# Edits to a minibinder for ribosomal protein eL33

Our target was the large ribosomal subunit protein eL33, from the TACK group; the sequence shown may be one domain of it.

Target: MAMVVGKVLSFRLGLNRRYPKELLVKLGERESDVAKLVGKEVVVEDSHGNKYVGKVLKPHGKSGVAVVRFRKDLPGHVIGLDVKVLD

Starting minibinder: NEQVQEAIEKMFEAAMRLIRELIELLGDDDEEALRILRQLLRTLRELRKNSKNEDYEMIELFVEVNLEELEDFKKEIKRRKKRRGDDDDDDDQ

Folding the sequences together gives this model.
């Protein structure tokens, strides 16, 4: 398993659940680092052992942040947690 | 490095103030957004407490990204309120 370790930064905010299940995740240092990861799955595991699986959708900005869409709604405590990229 | 830390403190203050403003603007209108905003506030307080022992570059990015999201969200809320007001205040205003 080749793993890229990142961090959950925030939820994408929008009225009326415009961005359901989408989070902002740091996955690299620059946009091209994220571009290589588009389509790959990621996992966040919390301190209770829960695993949340998502997919990298696109770069967000130029500083290595990605939009990641998860399969289910995530609790707020995932902010700041490590993110692993599945290969 | 005192200058970098002072700048980071100002960014924390700006983000926290903006979060509180957004909670007030939303009221009880969007419970999911309120939950996220309250969690962000809690996370920022924790990061602020530990900022001396953390990677300054990562902390700065975290706060900057959240400030941008918060500002964009504020614009969305204001646009929704303006649209609702225009609809309510048409010729029957």
């Amino acid at each position: 398993m080749a793993m890229v370790v990142g961090k959950v930064l925030s939820f994408r905010l929008g009225l009326n659940r415009r961005y359901p299940k989408e989070l902002l995740v740091k996955l690299g240092e620059r946009e091209s680092d994220v571009a290589k990861l588009v389509g790959k799955e990621v996992v966040v595991e919390d301190s209770h052992g829960n695993k949340y699986v998502g997919k990298v959708l696109k770069p967000h900005g130029k500083s290595g942040v990605a939009v990641v869409r998860f399969r289910k709604d995530l609790p707020g405590h995932v902010i700041g947690l490590d993110v692993k990229v599945l290969d | 490095n005192e200058q970098v830390q002072e700048a980071i403190e100002k960014m924390f203050e700006a983000a926290m103030r903006l979060i509180r403003e957004l909670i007030e603007l939303l009221g009880d209108d969007d419970e999911e957004a309120l939950r996220i905003l309250r969690q962000l506030l809690r996370t920022l307080r924790e990061l602020r407490k530990n900022s001396k022992n953390e990677d300054y570059e990562m902390i700065e990015l975290f706060v900057e990204v959240n400030l941008e999201e918060l500002e964009d969200f504020k614009k969305e809320i204001k646009r929704r309120k303006k649209r609702r007001g225009d609809d309510d205040d048409d010729d029957d205003q």

All of the structures and all of the outcomes here were computed, not measured: each call on binding is a prediction that rests on a modelled interface.

## N66H

With N66H in place, affinity for the target would probably decrease. Binder N66 sat on the third helix, where its side chain hydrogen-bonded to the backbone of target L9 and to target S10. For H66 the model found no placement we could trust. Histidine is bulkier and lacks the amide, which may be why it suited this spot less. The starting design stayed the current lead.

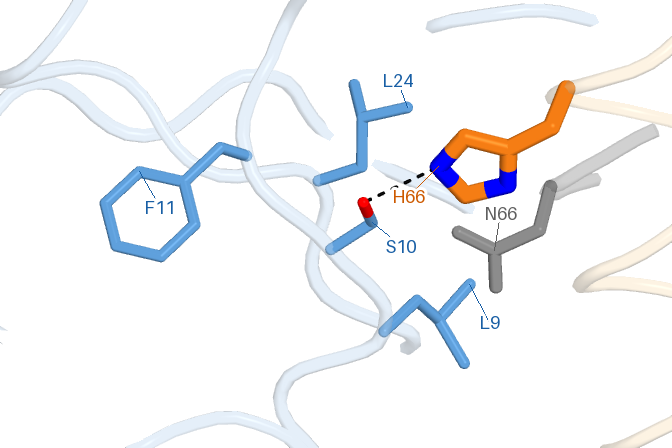
Close-up of N66H, with the old side chain in gray, the new one in orange and target residues L9, S10, F11 and L24 in blue. These views use one predicted model apiece and draw its polar contacts as dashes; some don't hold up in repeat predictions, and the text doesn't count them.

## T43I/M58D/F73I

We scored T43I/M58D/F73I, and the predicted verdict was a loss. On the binder's second helix, T43 had rested against target I79. On the third, M58 had covered target K26, and F73 had lain across target L13, G14 and L15. None of the three replacements could be placed reliably. Lost nonpolar surface at 58 and 73 is a possible reason, but the changes came together, so no single one can be blamed. The lead was unchanged.

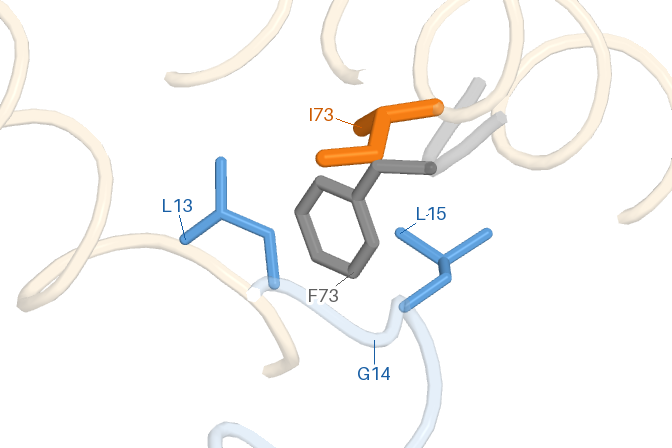
Close-up of F73I, with target residues L13, G14 and L15.

## M58Y/R80T

For M58Y/R80T, the model expected binding to rise. Both positions are on the binder's third helix. M58 had leaned on target K26; Y58 turned to target K7 and L9 instead. R80 had packed against target L15, while T80 only grazed it. My inference is that the aromatic ring offered a broader surface to L9, though the design doesn't separate the two changes. Both were carried forward, making this the current lead.

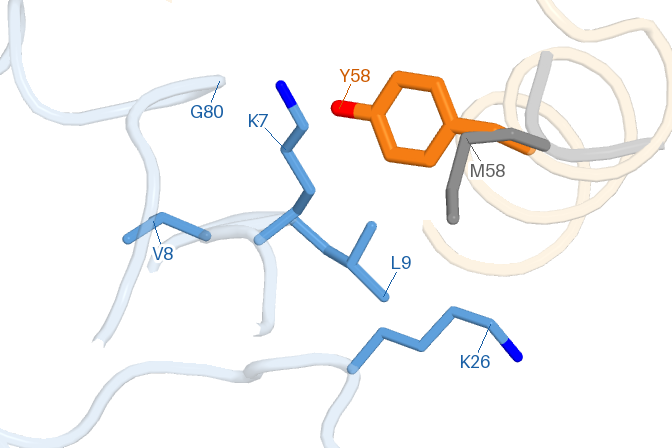
Close-up of M58Y, with target residues K7, V8, L9, K26 and G80.

## E32D/F73Q

Now, when it comes to E32D/F73Q, predicted binding to the target got much worse. Binder E32, on the second helix, had formed a salt bridge with target R17, though target D73, also negative, lay close by. Binder F73 still covered target L13, G14 and L15. Neither new side chain had a dependable position. Glutamine is polar and has no ring, so it was probably a poor stand-in against that leucine-rich stretch, but E32D may have contributed too. Neither change was kept.

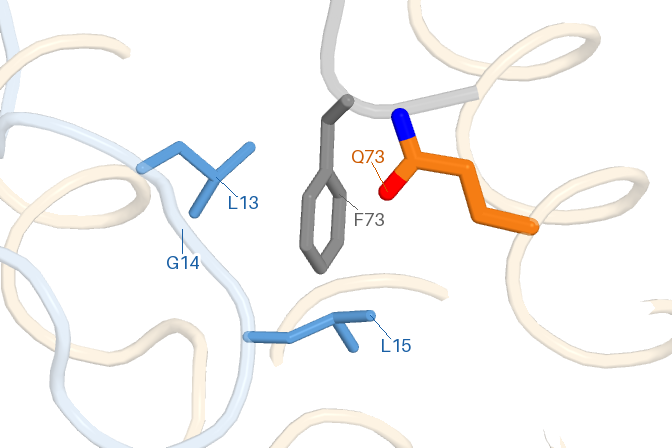
Close-up of F73Q, the variant laid onto the earlier design's pose, with target residues L13, G14 and L15.

## I36W

If I36W were tested, it should come out far behind the current lead. Binder I36, on the second helix, had packed against target F11 and L13. The model could not settle on a position for W36. Tryptophan is nonpolar too, but much larger, so a plausible reading is that it was too big for the space. I36 stayed.

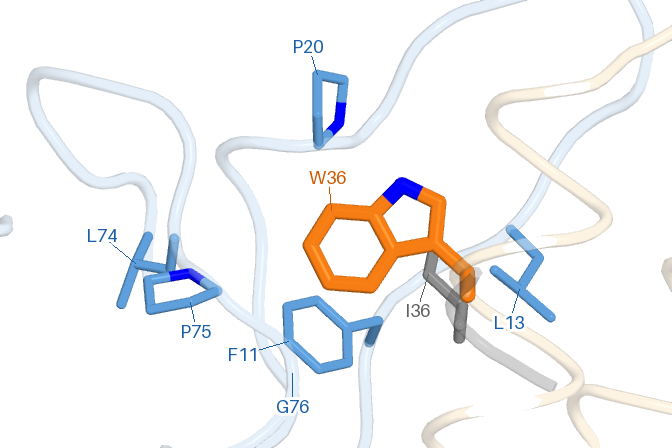
Close-up of I36W, with target residues F11, L13, P20, L74, P75 and G76.

## D30S/Q39D/T80F

With D30S/Q39D/T80F together, affinity for the target would probably decrease. D30, in a binder loop, had hydrogen-bonded through its side chain to the backbone of target N16. Q39, on the second helix, had packed on target G76, and T80 had only brushed target L15. The model gave no trustworthy placement for any of the replacements. Q39D swapped a neutral amide for a shorter, charged side chain, which may have hurt, but the three effects can't be untangled. The lead held its place.

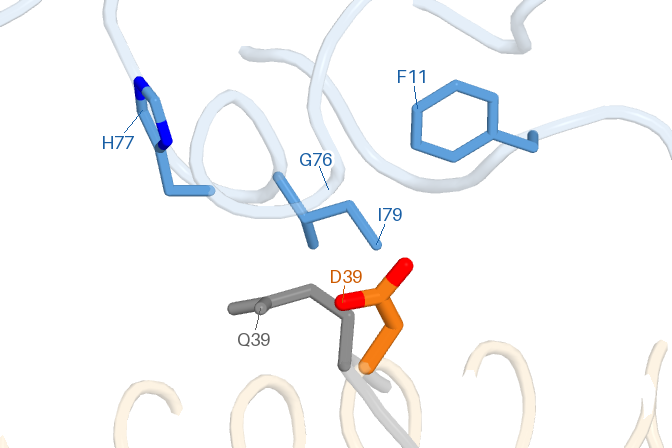
Close-up of Q39D, the variant laid onto the earlier design's pose, with target residues F11, G76, H77 and I79.

## Q39F

We scored Q39F, and the predicted verdict was a loss. This was a single change, so the result belongs to position 39 alone. Binder Q39 had packed on target G76, and F39 found no convincing position there. Phenylalanine is bulkier and has no amide, and either difference could be the reason. Q39 remained in the current lead.

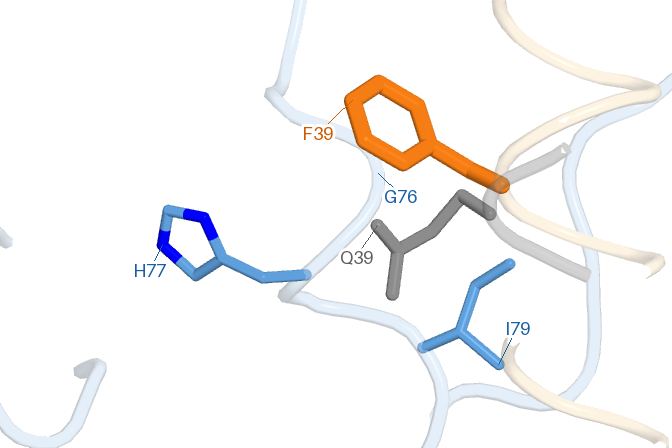
Close-up of Q39F, with target residues G76, H77 and I79.

## F62M

For F62M, the model expected binding to rise. On the binder's third helix, M62 packed on target L9 and I79, just as F62 had. The differences were among its neighbours: binder T43 gained a side-chain hydrogen bond to the backbone of target G76 and packed on it, and binder L61 reached target L9, while I36 let go of target L13. Methionine is nonpolar but more flexible than phenylalanine, which may have let those neighbours settle. F62M joined the current lead.

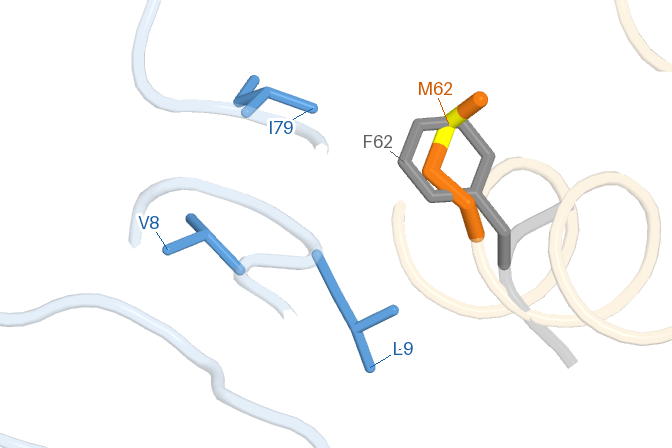
Close-up of F62M, with target residues V8, L9 and I79.

## E57N/L61E/N66V

Now, when it comes to E57N/L61E/N66V, predicted binding to the target got worse. All three sit on the binder's third helix. Position 57 had no steady target contact before or after. E61 gained a salt bridge with target K26 but gave up the packing that L61 had made on target L9. V66 lost both of N66's hydrogen bonds, to the backbone of L9 and to S10, and touched those residues only lightly. Valine's side chain can't hydrogen-bond, so N66V is a likely contributor, not a proven one. The lead kept its original residues.

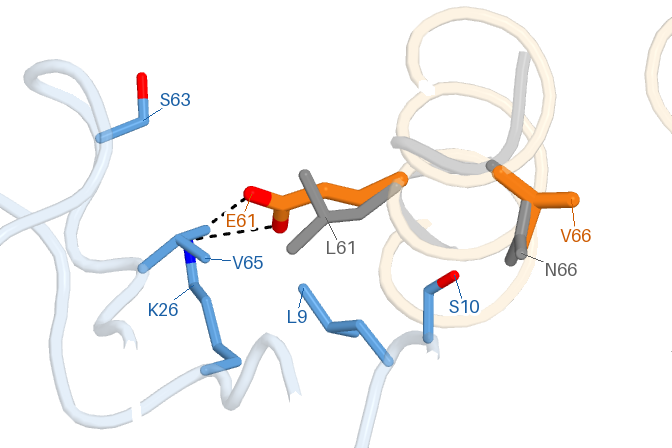
Close-up of L61E/N66V, with target residues L9, S10, K26, S63 and V65.

## D30N/Q39K/E69D

If D30N/Q39K/E69D were tested, it should come out far behind the current lead. Binder D30 had hydrogen-bonded to the backbone of target N16, and Q39 had lightly touched target L74, P75 and G76. E69, on the third helix, had packed on target R12 and L13 and hydrogen-bonded to the backbone of L13. None of the new side chains could be positioned with confidence. Aspartate is shorter than glutamate, so E69D may have lost reach, but with three changes at once that stays a guess. The lead did not move.

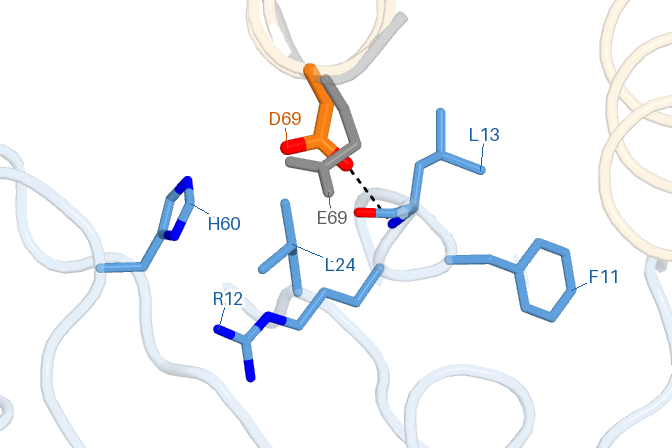
Close-up of E69D, with target residues F11, R12, L13, L24 and H60.

## N66Q

With N66Q in place, affinity for the target would probably decrease, and by a large margin. Q66 kept the hydrogen bond to target S10 but lost the one to the backbone of target L9. Farther off, binder E32 and E76 lost their salt bridges with target R17 and R18, and T43 no longer packed on target G76. Glutamine carries the same amide on a longer side chain, so length, not polarity, looks like the problem. N66 stayed in the lead.

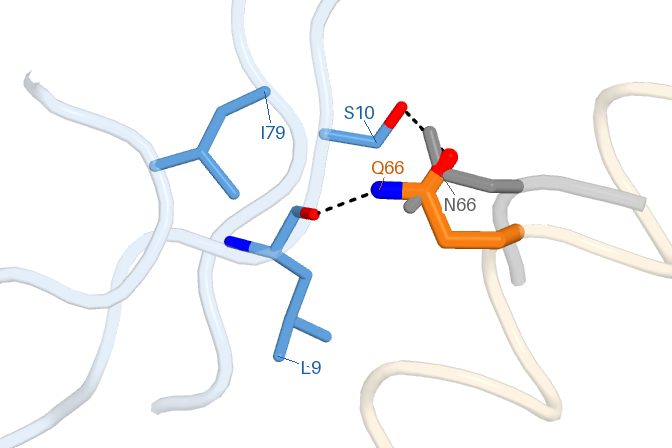
Close-up of N66Q, with target residues L9, S10 and I79.

## V65M/N66Y/L70M

We scored V65M/N66Y/L70M, and the predicted verdict was a heavy loss. On the binder's third helix, V65 had packed on target L9 and L24, N66 had held its hydrogen bonds to L9 and S10, and L70 had packed on target L13. The model was unsure where any of the replacements went. Tyrosine is far bulkier than asparagine and has no amide, so N66Y is a reasonable suspect, though the other two can't be cleared. The lead was left as it was.

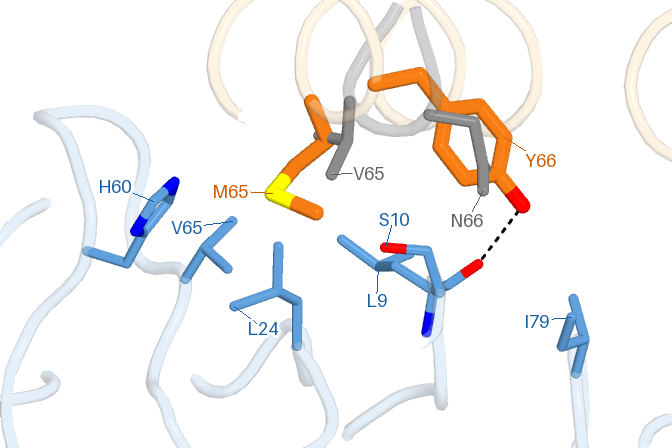
Close-up of N66Y/V65M, with target residues L9, S10, L24, H60, V65 and I79.

## I36L

For I36L, the model expected binding to fall sharply. L36 still packed on target F11 and added target P20, and binder Q39 picked up a hydrogen bond to the backbone of target G76. Against that, D30 lost its hydrogen bond to the backbone of target N16, T43 lost its packing on G76, and E76 lost its salt bridge with target R18. Leucine and isoleucine are equally greasy and alike in size, so the likelier cause is those lost polar contacts. I36 stayed in the lead.

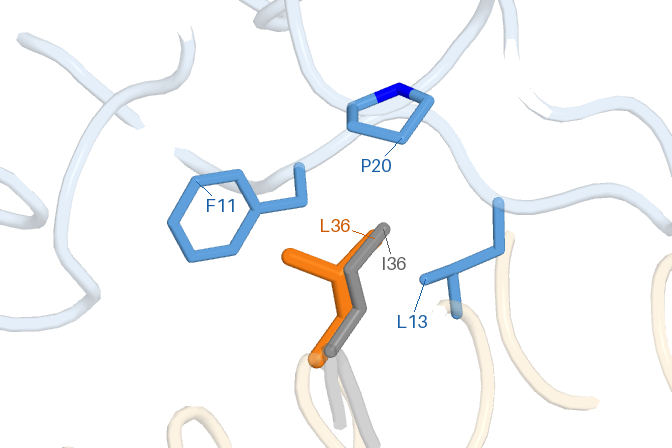
Close-up of I36L, with target residues F11, L13 and P20.

## Q39F on the Y58/M62 lead

Now, when it comes to Q39F on this newer lead, predicted binding to the target got much worse. Binder Q39 had only lightly touched target L74, P75 and G76, and F39 again had no reliable position. So little contact was at stake that it can't account for a drop this large; the extra bulk and the missing amide remain the best guesses. Q39 was retained.

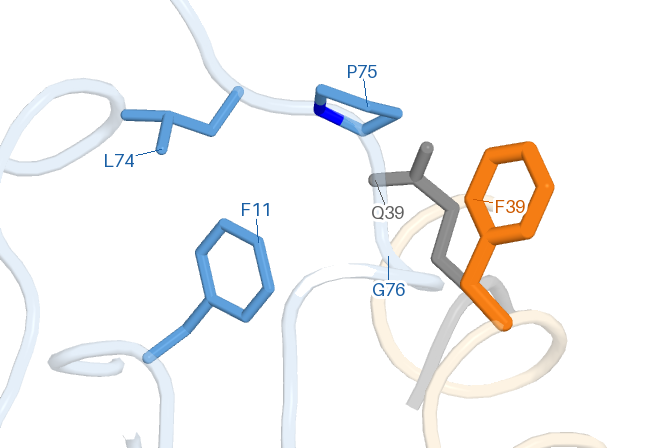
Close-up of Q39F, with target residues F11, L74, P75 and G76.

## I36L/L40I/T80F

If I36L/L40I/T80F were tested, it should come out ahead of the current lead. L36 packed on target F11, as I36 had. On the same helix, L40 had barely met target I79, whereas I40 packed on both F11 and I79. F80 lay against target L15, as T80 had. Binder Q39 gained a hydrogen bond to the backbone of target G76, and T43 gained one to the backbone of target H77, packing on it too. Fuller nonpolar cover from I40 may have helped, but only the combination was scored. All three changes went into the new lead.

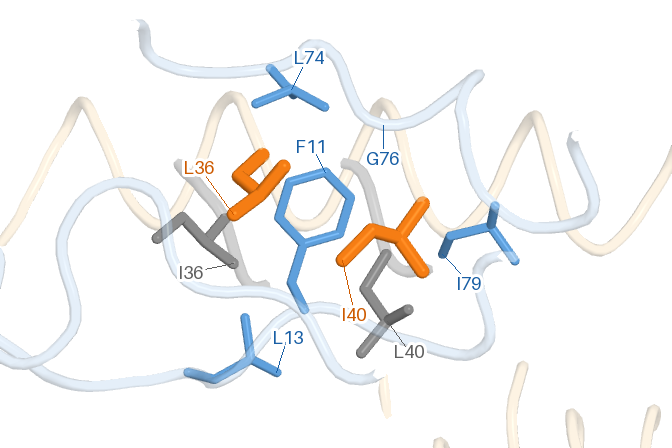
Close-up of I36L/L40I, with target residues F11, L13, L74, G76 and I79.

## N53R

With N53R in place, affinity for the target would probably increase. Position 53, near the start of the binder's third helix, had no steady target contact as asparagine and none as arginine. The one recorded gain was elsewhere: binder E32 now packed on target R17. The contacts don't really explain the result. N53R was carried forward, and this became the current lead.

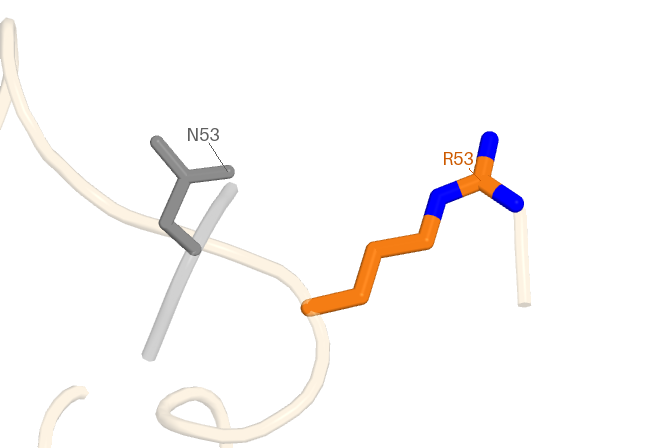
Close-up of N53R, the old binder laid onto the new pose, with no target residue close enough to be drawn.

## L70F

We scored L70F, and the predicted verdict was a loss. F70 still packed on target L13, as L70 had, but the whole pose shifted. Binder E46 gained packing on target G76, H77 and I79, while D30 lost its hydrogen bond to the backbone of target N16, E32 its packing on target R17, and L36 its packing on target F11. The larger ring may have pushed the helices out of register with those contacts. L70 stayed.

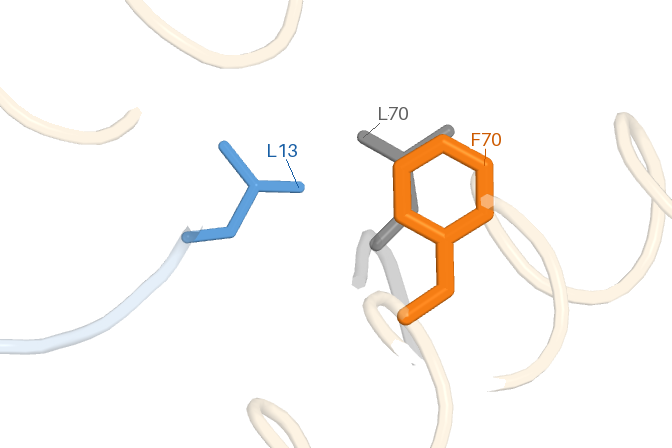
Close-up of L70F, with target residue L13.

## The overall best

The best design overall was the N53R design. Against the start it carried I36L/L40I/N53R/M58Y/F62M/R80F, and its predicted binding was far better.

Final minibinder: NEQVQEAIEKMFEAAMRLIRELIELLGDDDEEALRLLRQILRTLRELRKNSKREDYEYIELMVEVNLEELEDFKKEIKRFKKRRGDDDDDDDQ

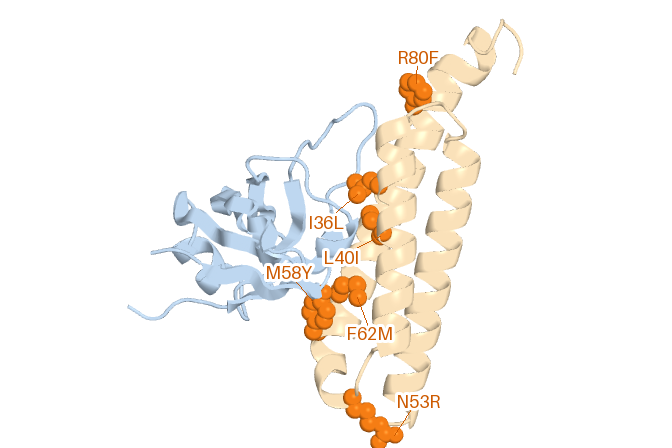
The whole final complex, with the target in pale blue, the binder in pale orange and the side chains that differ from the start as orange spheres.

## What this target wants from a binder

The predictions favored a greasy face edged with well-placed polar groups. On the binder's second helix, positions 36 and 40 met target F11, L13 and I79 and called for mid-sized nonpolar side chains. Tryptophan at 36 fared badly. Leucine there did too when alone, yet it was part of a winning set with I40 and F80, so that position depended on its surroundings.

On the third helix, M62, V65 and L61 covered target L9, with I79, L24 and K26 around it. Y58 reached K7 and L9, although its benefit was never separated from R80T. Farther along, L70, F73, I77 and F80 lined target L13 to L15. The predictions favored leucine over phenylalanine at 70, and both designs that replaced F73 lost, each alongside other changes.

The polar positions were less forgiving. Asparagine at 66 was the clearest preference: histidine and glutamine each lost alone, and valine and tyrosine lost in company. Glutamine at 39 was preferred to phenylalanine twice, while aspartate and lysine there appeared only in losing combinations. The predictions also favored keeping acids at 30, 32 and 76, near target N16, R17 and R18, though 76 was never changed and the others only in company.

What to avoid, then, is extra bulk at 36, 39 or 70, and any swap at 66 that gives up the hydrogen bond to the backbone of L9. N53R adds a caution: a change away from the interface can shift the prediction for reasons the contacts don't show.